The starting design was an antibody Fv modelled against a DUF3887 domain-containing protein from Cyanophyceae. Its heavy chain (HC) lay against the target's helices and last strand, while its light chain (LC) covered the face of the strands.

Target sequence: MKSTPSNQPEQSVQKTFTNLINALEQNNYTNFISQGNPAFKEGLTKQIFTHVSEQLAPRLKKGYSSVFLTKLNQQGYQVYLWKLSFKDGSDDIVARLSLKDAKVAGFWLN

Starting design: VH: QVQLVQSGAEVKKPGASVKVSCKAFGYKITDSYIHWVRQAPGQGLEWVGWINPMDGDTNYAQKFQGRVTMTRDTSISTAYMELSRLRSDDTAVYYCARENILYGYLDIWGQGTMVTVSS VL: DIQMTQSPSSVSASVGDRVTIACRASESIFVVLNWYQQRPGKAPQLLIYAASNLHSGVPSRFSGSGSGTDFTLTINSLQPEDFATYYCQQNLTFSWTFGGGTKLEIK

Predicted complex (target, then binder):
């Protein structure tokens, strides 16, 4: 009988993560903030988003993979981590997605 | 150019409170979290907590829970840290620092505010 | 909270030396680790983020490595301006923690 410990996030969370990365790759600010809470939407300006998208999109377009790492519960926030690996040979990074009340509250790339 | 400018040095007696200010220049303070980090004389860095200036949400180190309050006034681009029931081991330099919005490191630091607690 | 342990607490070295500073996390932080440099009387400055990425303007003689729980900062060909205290810091969780610091002194 197969044990089912969750090594994957909920499907909605995975979809949210995928949408955020696709929006960065395509320089699509509106889609990037679409699942955000009010503070996230107001704190991330189009100018800031575009600058980051222009830095990251070339790496994403050359090819990348993502692997879910873990979920953390942090003072009412749900924080999800993925490893991003890039075909251009650059170092892996960790993407962190913070959710509160099912809305994006933060997104970090380390 | 982006900078954080803090209020001046404070001398306090045990049991008092101190409120340190941190004013942001060259960027909109609501664009990133502000962290407070302290350093006692001759000691290492100790994280106190963060505030999200957009909505006022905070997270404090367990050691300071119940004694620290972080607030902001976005109309003057200023964050505040208030520490109550001061004791001598609260004597330290208190730094504010800006979290980079997408990388999460502290990229801009204030000059520090010395708070001395002595009887 | 995730405890960050630095070693050594201090090191004496000469200009031109190679210096390695260690940082260990009490549980895996993957690569979510930063290094800061603090010169005497100054605020800390970011040196390295995500374990190995040099912050803009940081000289190439600095490098970082590691993942999981064990991390190192290496300074190749030590310069006079490198005599400072170095701190590792994890930002994986909302409750950030710093290592105790490593003071690099001139021999």
């Amino acid at each position: 009988m197969k044990s089912t410990p969750s090594n994957q996030p909920e499907q909605s969370v995975q979809k949210t993560f995928t949408n955020l990365i696709n929006a960065l790759e395509q320089n699509n600010y509106t889609n990037f903030i679409s699942q955000g809470n009010p503070a996230f939407k107001e704190g991330l300006t189009k100018q800031i988003f575009t600058h980051v998208s222009e830095q990251l999109a070339p790496r994403l377009k050359k090819g990348y993979s993502s692997v879910f790492l873990t979920k953390l519960n942090q003072q009412g926030y749900q924080v999800y981590l993925w490893k991003l690996s890039f075909k251009d040979g650059s170092d892996d990074i960790v993407a962190r997605l913070s959710l509160k009340d099912a809305k994006v509250a933060g997104f970090w790339l380390n | 150019q982006v900078q954080l400018v803090q209020s001046g040095a404070e001398v306090k007696k045990p049991g008092a409170s101190v409120k340190v200010s941190c004013k942001a220049f060259g960027y909109k303070i609501t664009d990133s979290y502000i962290h407070w980090v302290r350093q006692a004389p001759g000691q290492g860095l100790e994280w106190v907590g963060w505030i999200n200036p957009m909505d006022g949400d905070t997270n404090y180190a367990q050691k300071f829970q119940g004694r620290v309050t972080m607030t902001r006034d976005t109309s003057i681009s200023t964050a505040y840290m208030e520490l109550s029931r001061l004791r001598s081991d609260d004597t330290a330099v208190y730094y504010c620092a800006r979290e980079n919005i997408l990388y999460g490191y502290l990229d801009i630091w204030g000059q520090g505010t010395m708070v001395t607690v002595s009887s | 909270d995730i405890q960050m342990t630095q070693s050594p607490s201090s090191v004496s070295a000469s200009v031109g030396d190679r210096v390695t500073i260690a940082c260990r996390a009490s549980e895996s932080i993957f690569v979510v680790l930063n290094w800061y440099q603090q010169r005497p009387g100054k605020a800390p400055q970011l040196l390295i983020y995500a374990a190995s990425n040099l912050h803009s303007g940081v000289p190439s003689r600095f490098s970082g490595s590691g993942s999981g729980t064990d991390f190192t900062l290496t300074i190749n060909s030590l310069q006079p301006e490198d005599f400072a205290t170095y701190y590792c810091q994890q930002n994986l969780t909302f409750s950030w923690t710093f290592g105790g610091g490593t003071k690099l002194e001139i021999k």

Numbering is sequential along each chain, and residues without an HC or LC prefix belong to the target. HC I101 rested on G43 and L44, and HC L102 paired its backbone with that of L109. LC F30 covered L69, T70 and L81, while LC F94 lay against Q74, Y77 and V79. All structures and outcomes described here were computed rather than measured.

## Trial 1: HC D31→T

HC D31→T, in CDR-H1, scored above the starting design and was carried forward. The aspartate had only grazed G43 and T45, whereas threonine packed against E42 and G43. E42 also gained a salt bridge with HC K28 and a hydrogen bond with HC T30. Removing a negative charge may have let the loop approach this glutamate.

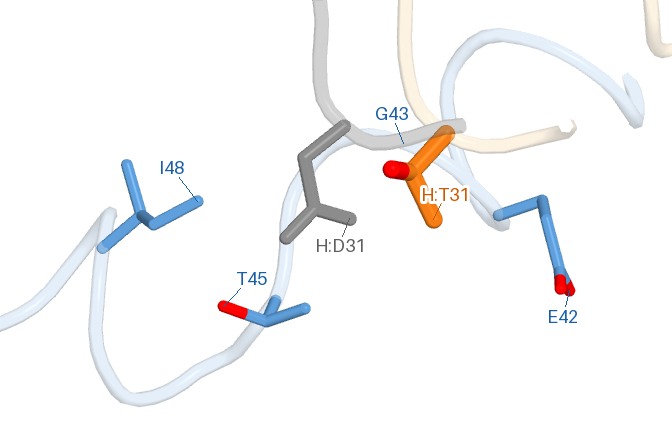
HC D31→T near E42, G43, T45 and I48, with the old side chain gray, the new one orange and target residues blue. The close-ups each come from a single predicted structure, whose polar contacts are dashed; the text follows the consensus of the predictions, so the two can differ.

## Trial 2: LC F30→L

In CDR-L1, LC F30→L was expected to reduce affinity and was set aside. The ring had spanned L69, T70 and L81, but leucine met only V94, suggesting that a smaller hydrophobic group could not cover this patch.

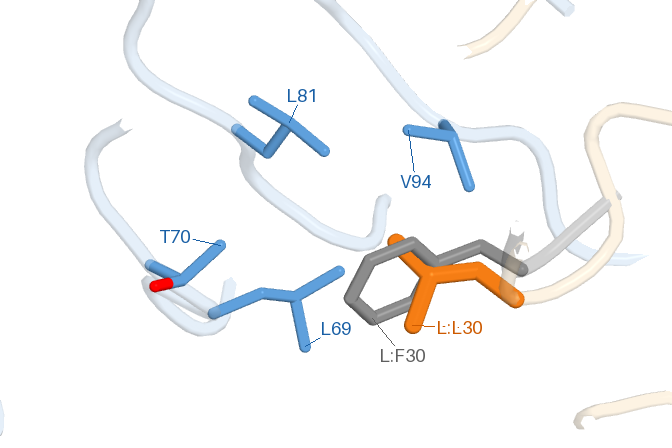
LC F30→L beside L69, T70, L81 and V94.

## Trial 3: HC M54→F and LC N91→W

Together, HC M54→F and LC N91→W scored below the best design so far. In CDR-H2, phenylalanine kept methionine's contacts with P38, A39 and E42. In CDR-L3, tryptophan exchanged a backbone hydrogen bond to R96 for packing against R96, W108 and N110. The lost bond may have mattered, but neither mutation was tested alone.

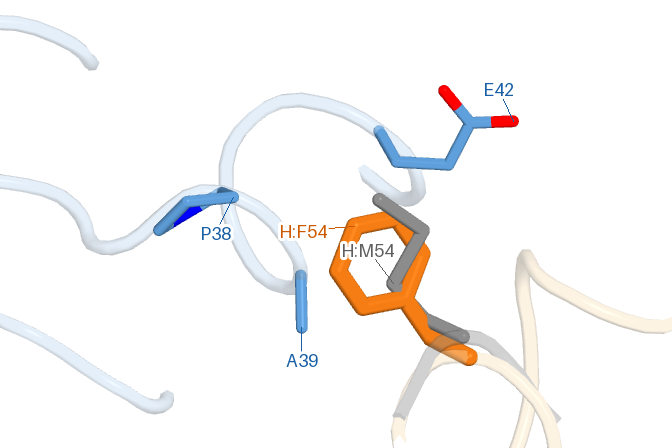
HC M54→F with P38, A39 and E42.

## Trial 4: LC F94→H

LC F94→H, in CDR-L3, was expected to reduce affinity sharply. Phenylalanine had lain against Q74, Y77 and V79, its backbone hydrogen-bonded to Q74. The variant could not be placed reliably, so a mismatch between polar histidine and this site remained an inference.

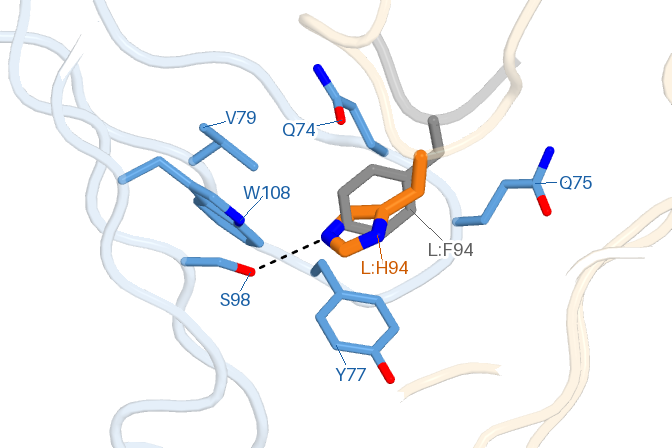
LC F94→H among Q74, Y77, V79 and neighbouring residues.

## Trial 5: HC I101→Y and LC N91→A

The pairing of HC I101→Y with LC N91→A scored far above the best design so far, and both were kept. In CDR-H3, isoleucine had touched G43 and I48, while tyrosine reached L44 and I48. Alanine preserved the bond to R96, which needed only the backbone. The gain came despite CDR-H1 losing its E42 contacts. A better fit against the helices was plausible, though neither mutation could be credited separately.

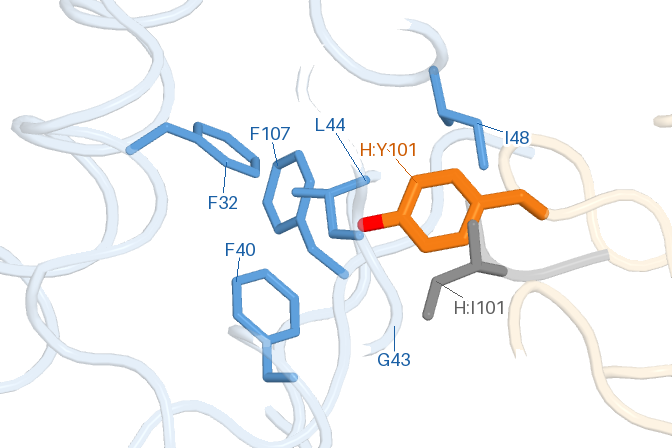
HC I101→Y with F40, G43, L44, I48 and nearby residues.

## Trial 6: LC F94→V

With LC F94→V, the variant scored far below the best design so far and had no dependable pose. Valine is hydrophobic but short, so the site at Y77 and V79 probably required phenylalanine's size as well as its nonpolar character.

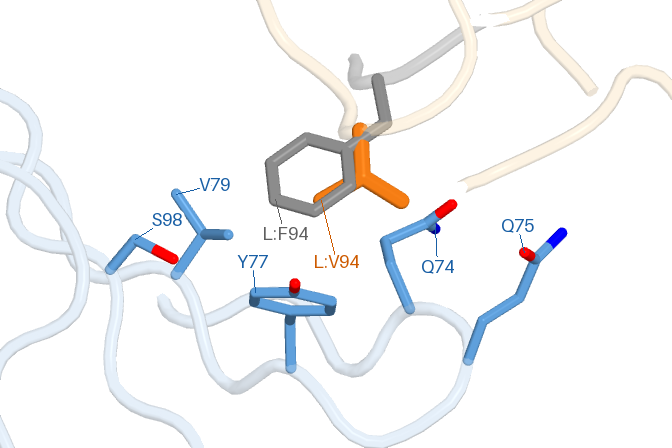
LC F94→V beside Q74, Q75, Y77, V79 and S98.

## Trial 7: LC F30→N and LC A91→G

A large loss of affinity was predicted for LC F30→N with LC A91→G, and the binding mode was uncertain. Asparagine removed the ring that had covered L69, T70 and L81, while glycine may have loosened the backbone bonded to R96. Either could have been responsible.

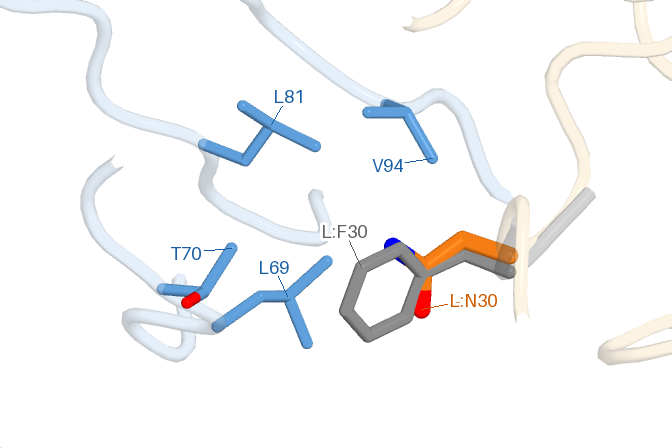
LC F30→N near L69, T70, L81 and V94.

## Trial 8: HC N100→L

HC N100→L was expected to enhance affinity and was adopted. This CDR-H3 asparagine had made no lasting target contact, whereas leucine settled on the helical I48. HC Y101 left I48 and gained F40 and G43. The added nonpolar side chain apparently let the loop cover more of the helices.

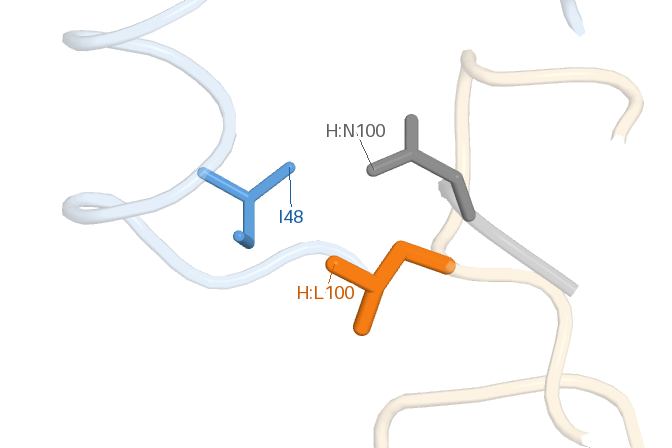
HC N100→L beside I48, with the old binder laid onto the new pose.

## Trial 9: HC T31→L and HC L102→D

Combining HC T31→L and HC L102→D gave a variant that scored far below the best design so far. Previously, HC T31 had touched T45, and HC L102 had nestled among F32, L44, V52 and F107. Burying a charge in that pocket would probably be costly, but no trustworthy pose emerged and the mutations were not separated.

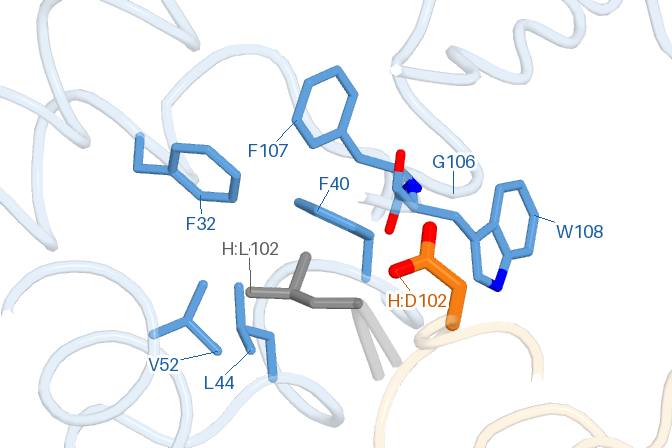
HC L102→D near F32, L44, V52 and F107, with the variant laid onto the earlier design's pose.

## Trial 10: HC Y101→H

HC Y101→H left predicted affinity about the same, so tyrosine stayed. Histidine held G43 and L44 but lost F40, suggesting that this last contact was dispensable.

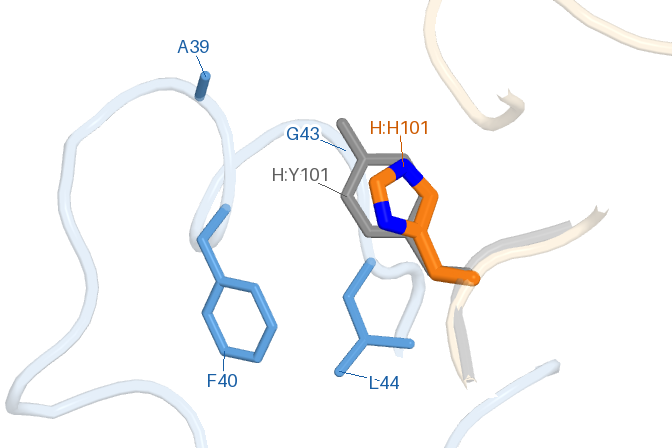
HC Y101→H with A39, F40, G43 and L44.

## Trial 11: HC T58→D

In CDR-H2, HC T58→D scored level with the best design so far and was not retained. Both residues merely brushed Q75, consistent with a peripheral position that tolerated charge.

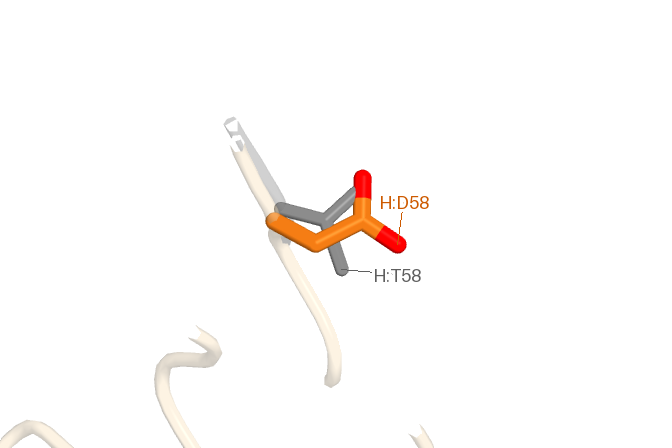
HC T58→D, with no target residue close enough to be drawn.

## Trial 12: HC N52→M and LC A91→W

HC N52→M with LC A91→W was expected to reduce affinity greatly. In CDR-H2, methionine lost asparagine's faint contact with A39. Tryptophan again lay against R96, W108 and N110 without the backbone bond to R96. Its presence in two unfavourable pairs cast suspicion on bulk here, without isolating the cause.

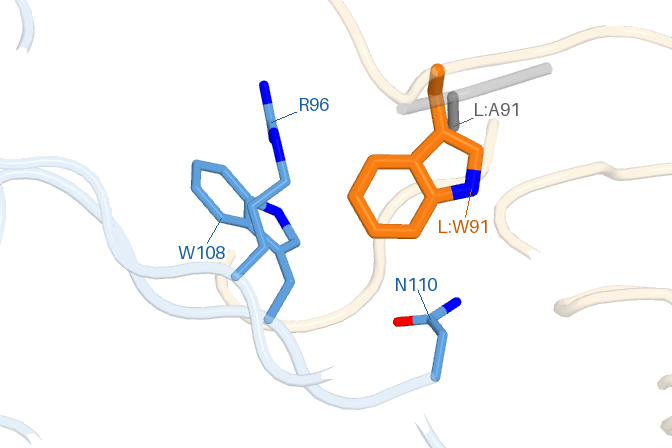
LC A91→W beside R96, W108 and N110.

## Trial 13: HC L102→Q

On its own, HC L102→Q scored far below the best design so far. Glutamine still touched F107 and hydrogen-bonded to its backbone, but gave up F32, L44, V52 and the backbone pairing with L109. The new polar bond seemed a poor substitute for filling the hydrophobic pocket.

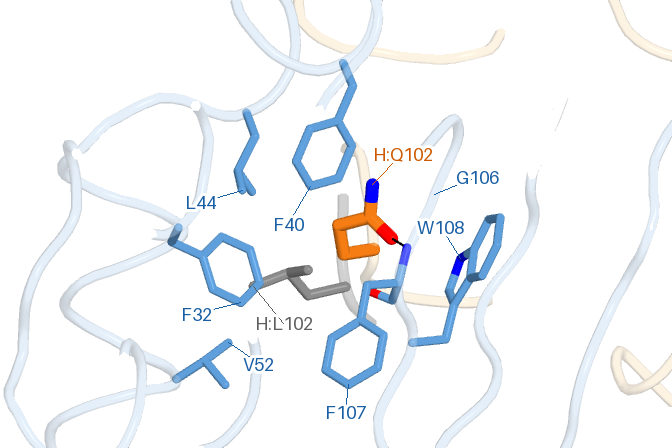
HC L102→Q among F32, L44, V52, F107 and their neighbours.

## Trial 14: HC T31→Q

No appreciable change in affinity was predicted for HC T31→Q, and threonine remained. Both side chains rested on the loop residue T45, which appeared to accept either neutral polar partner.

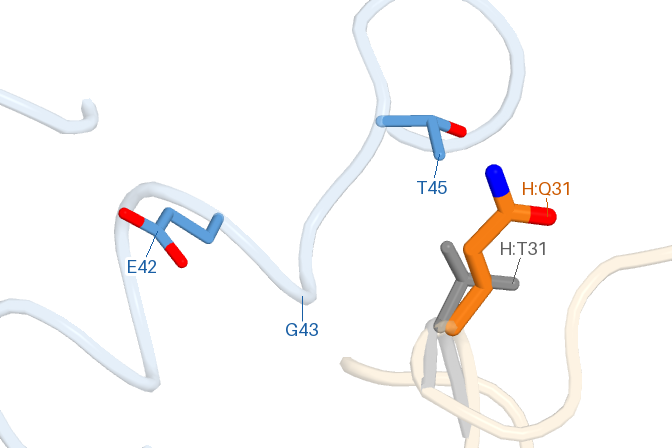
HC T31→Q near E42, G43 and T45.

## Trial 15: LC A91→E

LC A91→E roughly matched the best design so far and was not carried forward. Glutamate kept the backbone bond to R96, adding a salt bridge to it and a hydrogen bond to N110. Desolvation of the charge, or the accompanying loss of the backbone bond between HC L102 and L109, may have offset these gains.

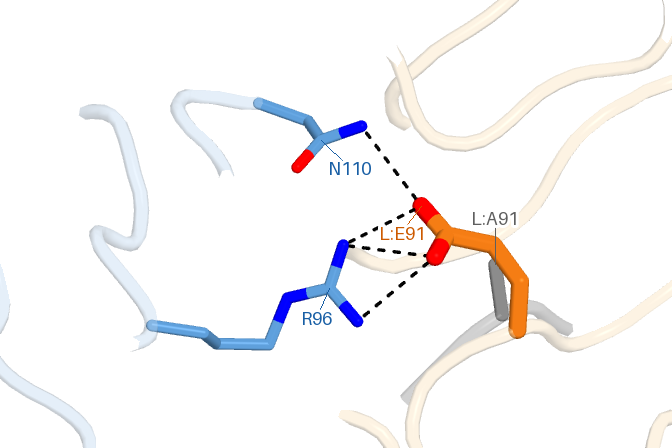
LC A91→E with R96 and N110.

## Trial 16: HC G104→L

The CDR-H3 mutation HC G104→L was expected to reduce affinity. Glycine had lain just within reach of R96, W108 and N110. Leucine packed against the latter two, while the backbone bond of HC Y103 moved from N110 to W108, suggesting that the added bulk displaced the loop.

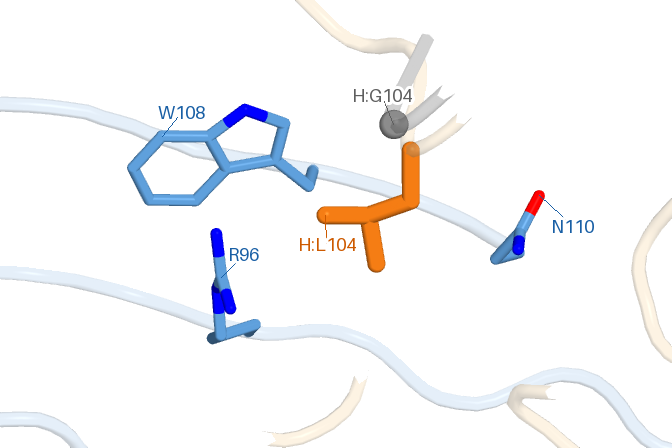
HC G104→L beside R96, W108 and N110.

## Trial 17: HC N59→Y

HC N59→Y, in CDR-H2, scored on a par with the best design so far and was not kept. Tyrosine maintained packing with Q75 and reached Q74, but lost asparagine's hydrogen bond to Q75, in what seemed an even trade.

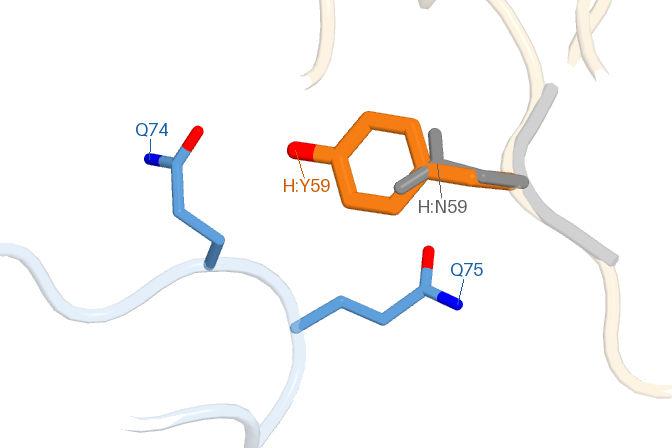
HC N59→Y next to Q74 and Q75.

## Trial 18: HC Y101→F and LC L92→Y

The variant carrying HC Y101→F and LC L92→Y scored below the best design so far. Phenylalanine kept G43 and L44 but lost F40, as histidine had without penalty. In CDR-L3, tyrosine added L72 to leucine's contact with L81. These contacts did not explain the decline.

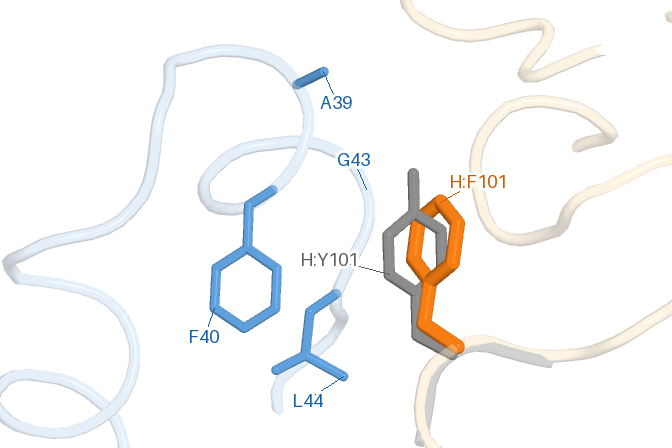
HC Y101→F with A39, F40, G43 and L44.

## The final design and the target's preferences

The best design overall came from trial 8 and carried HC D31→T, HC N100→L, HC I101→Y and LC N91→A. It scored far above the start, with a confidently modelled interface.

Final design: VH: QVQLVQSGAEVKKPGASVKVSCKAFGYKITTSYIHWVRQAPGQGLEWVGWINPMDGDTNYAQKFQGRVTMTRDTSISTAYMELSRLRSDDTAVYYCARELYLYGYLDIWGQGTMVTVSS VL: DIQMTQSPSSVSASVGDRVTIACRASESIFVVLNWYQQRPGKAPQLLIYAASNLHSGVPSRFSGSGSGTDFTLTINSLQPEDFATYYCQQALTFSWTFGGGTKLEIK

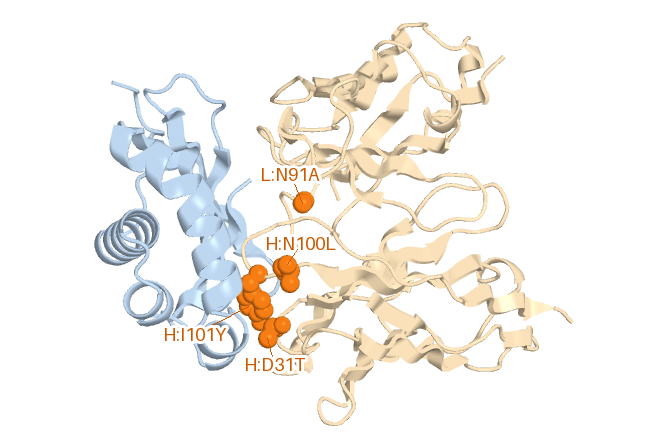
The final complex, with the target pale blue, the binder pale orange and side chains that differ from the start as orange spheres.

The predictions favoured a hydrophobic CDR-H3, with leucine at HC 100 against I48, tyrosine or histidine at HC 101 against G43 and L44, and especially leucine at HC 102 among F32, L44, V52 and F107. Across the strands they favoured phenylalanine at both LC 30 and LC 94. A neutral polar residue suited HC 31, while LC 91 accepted alanine or glutamate, both of which preserved the backbone bond to R96. HC 58 and HC 59 tolerated the mutations tried. The predictions argued against polar residues at HC 102, smaller or more polar replacements for the two LC phenylalanines, and bulk at HC 104 or, less certainly, LC 91.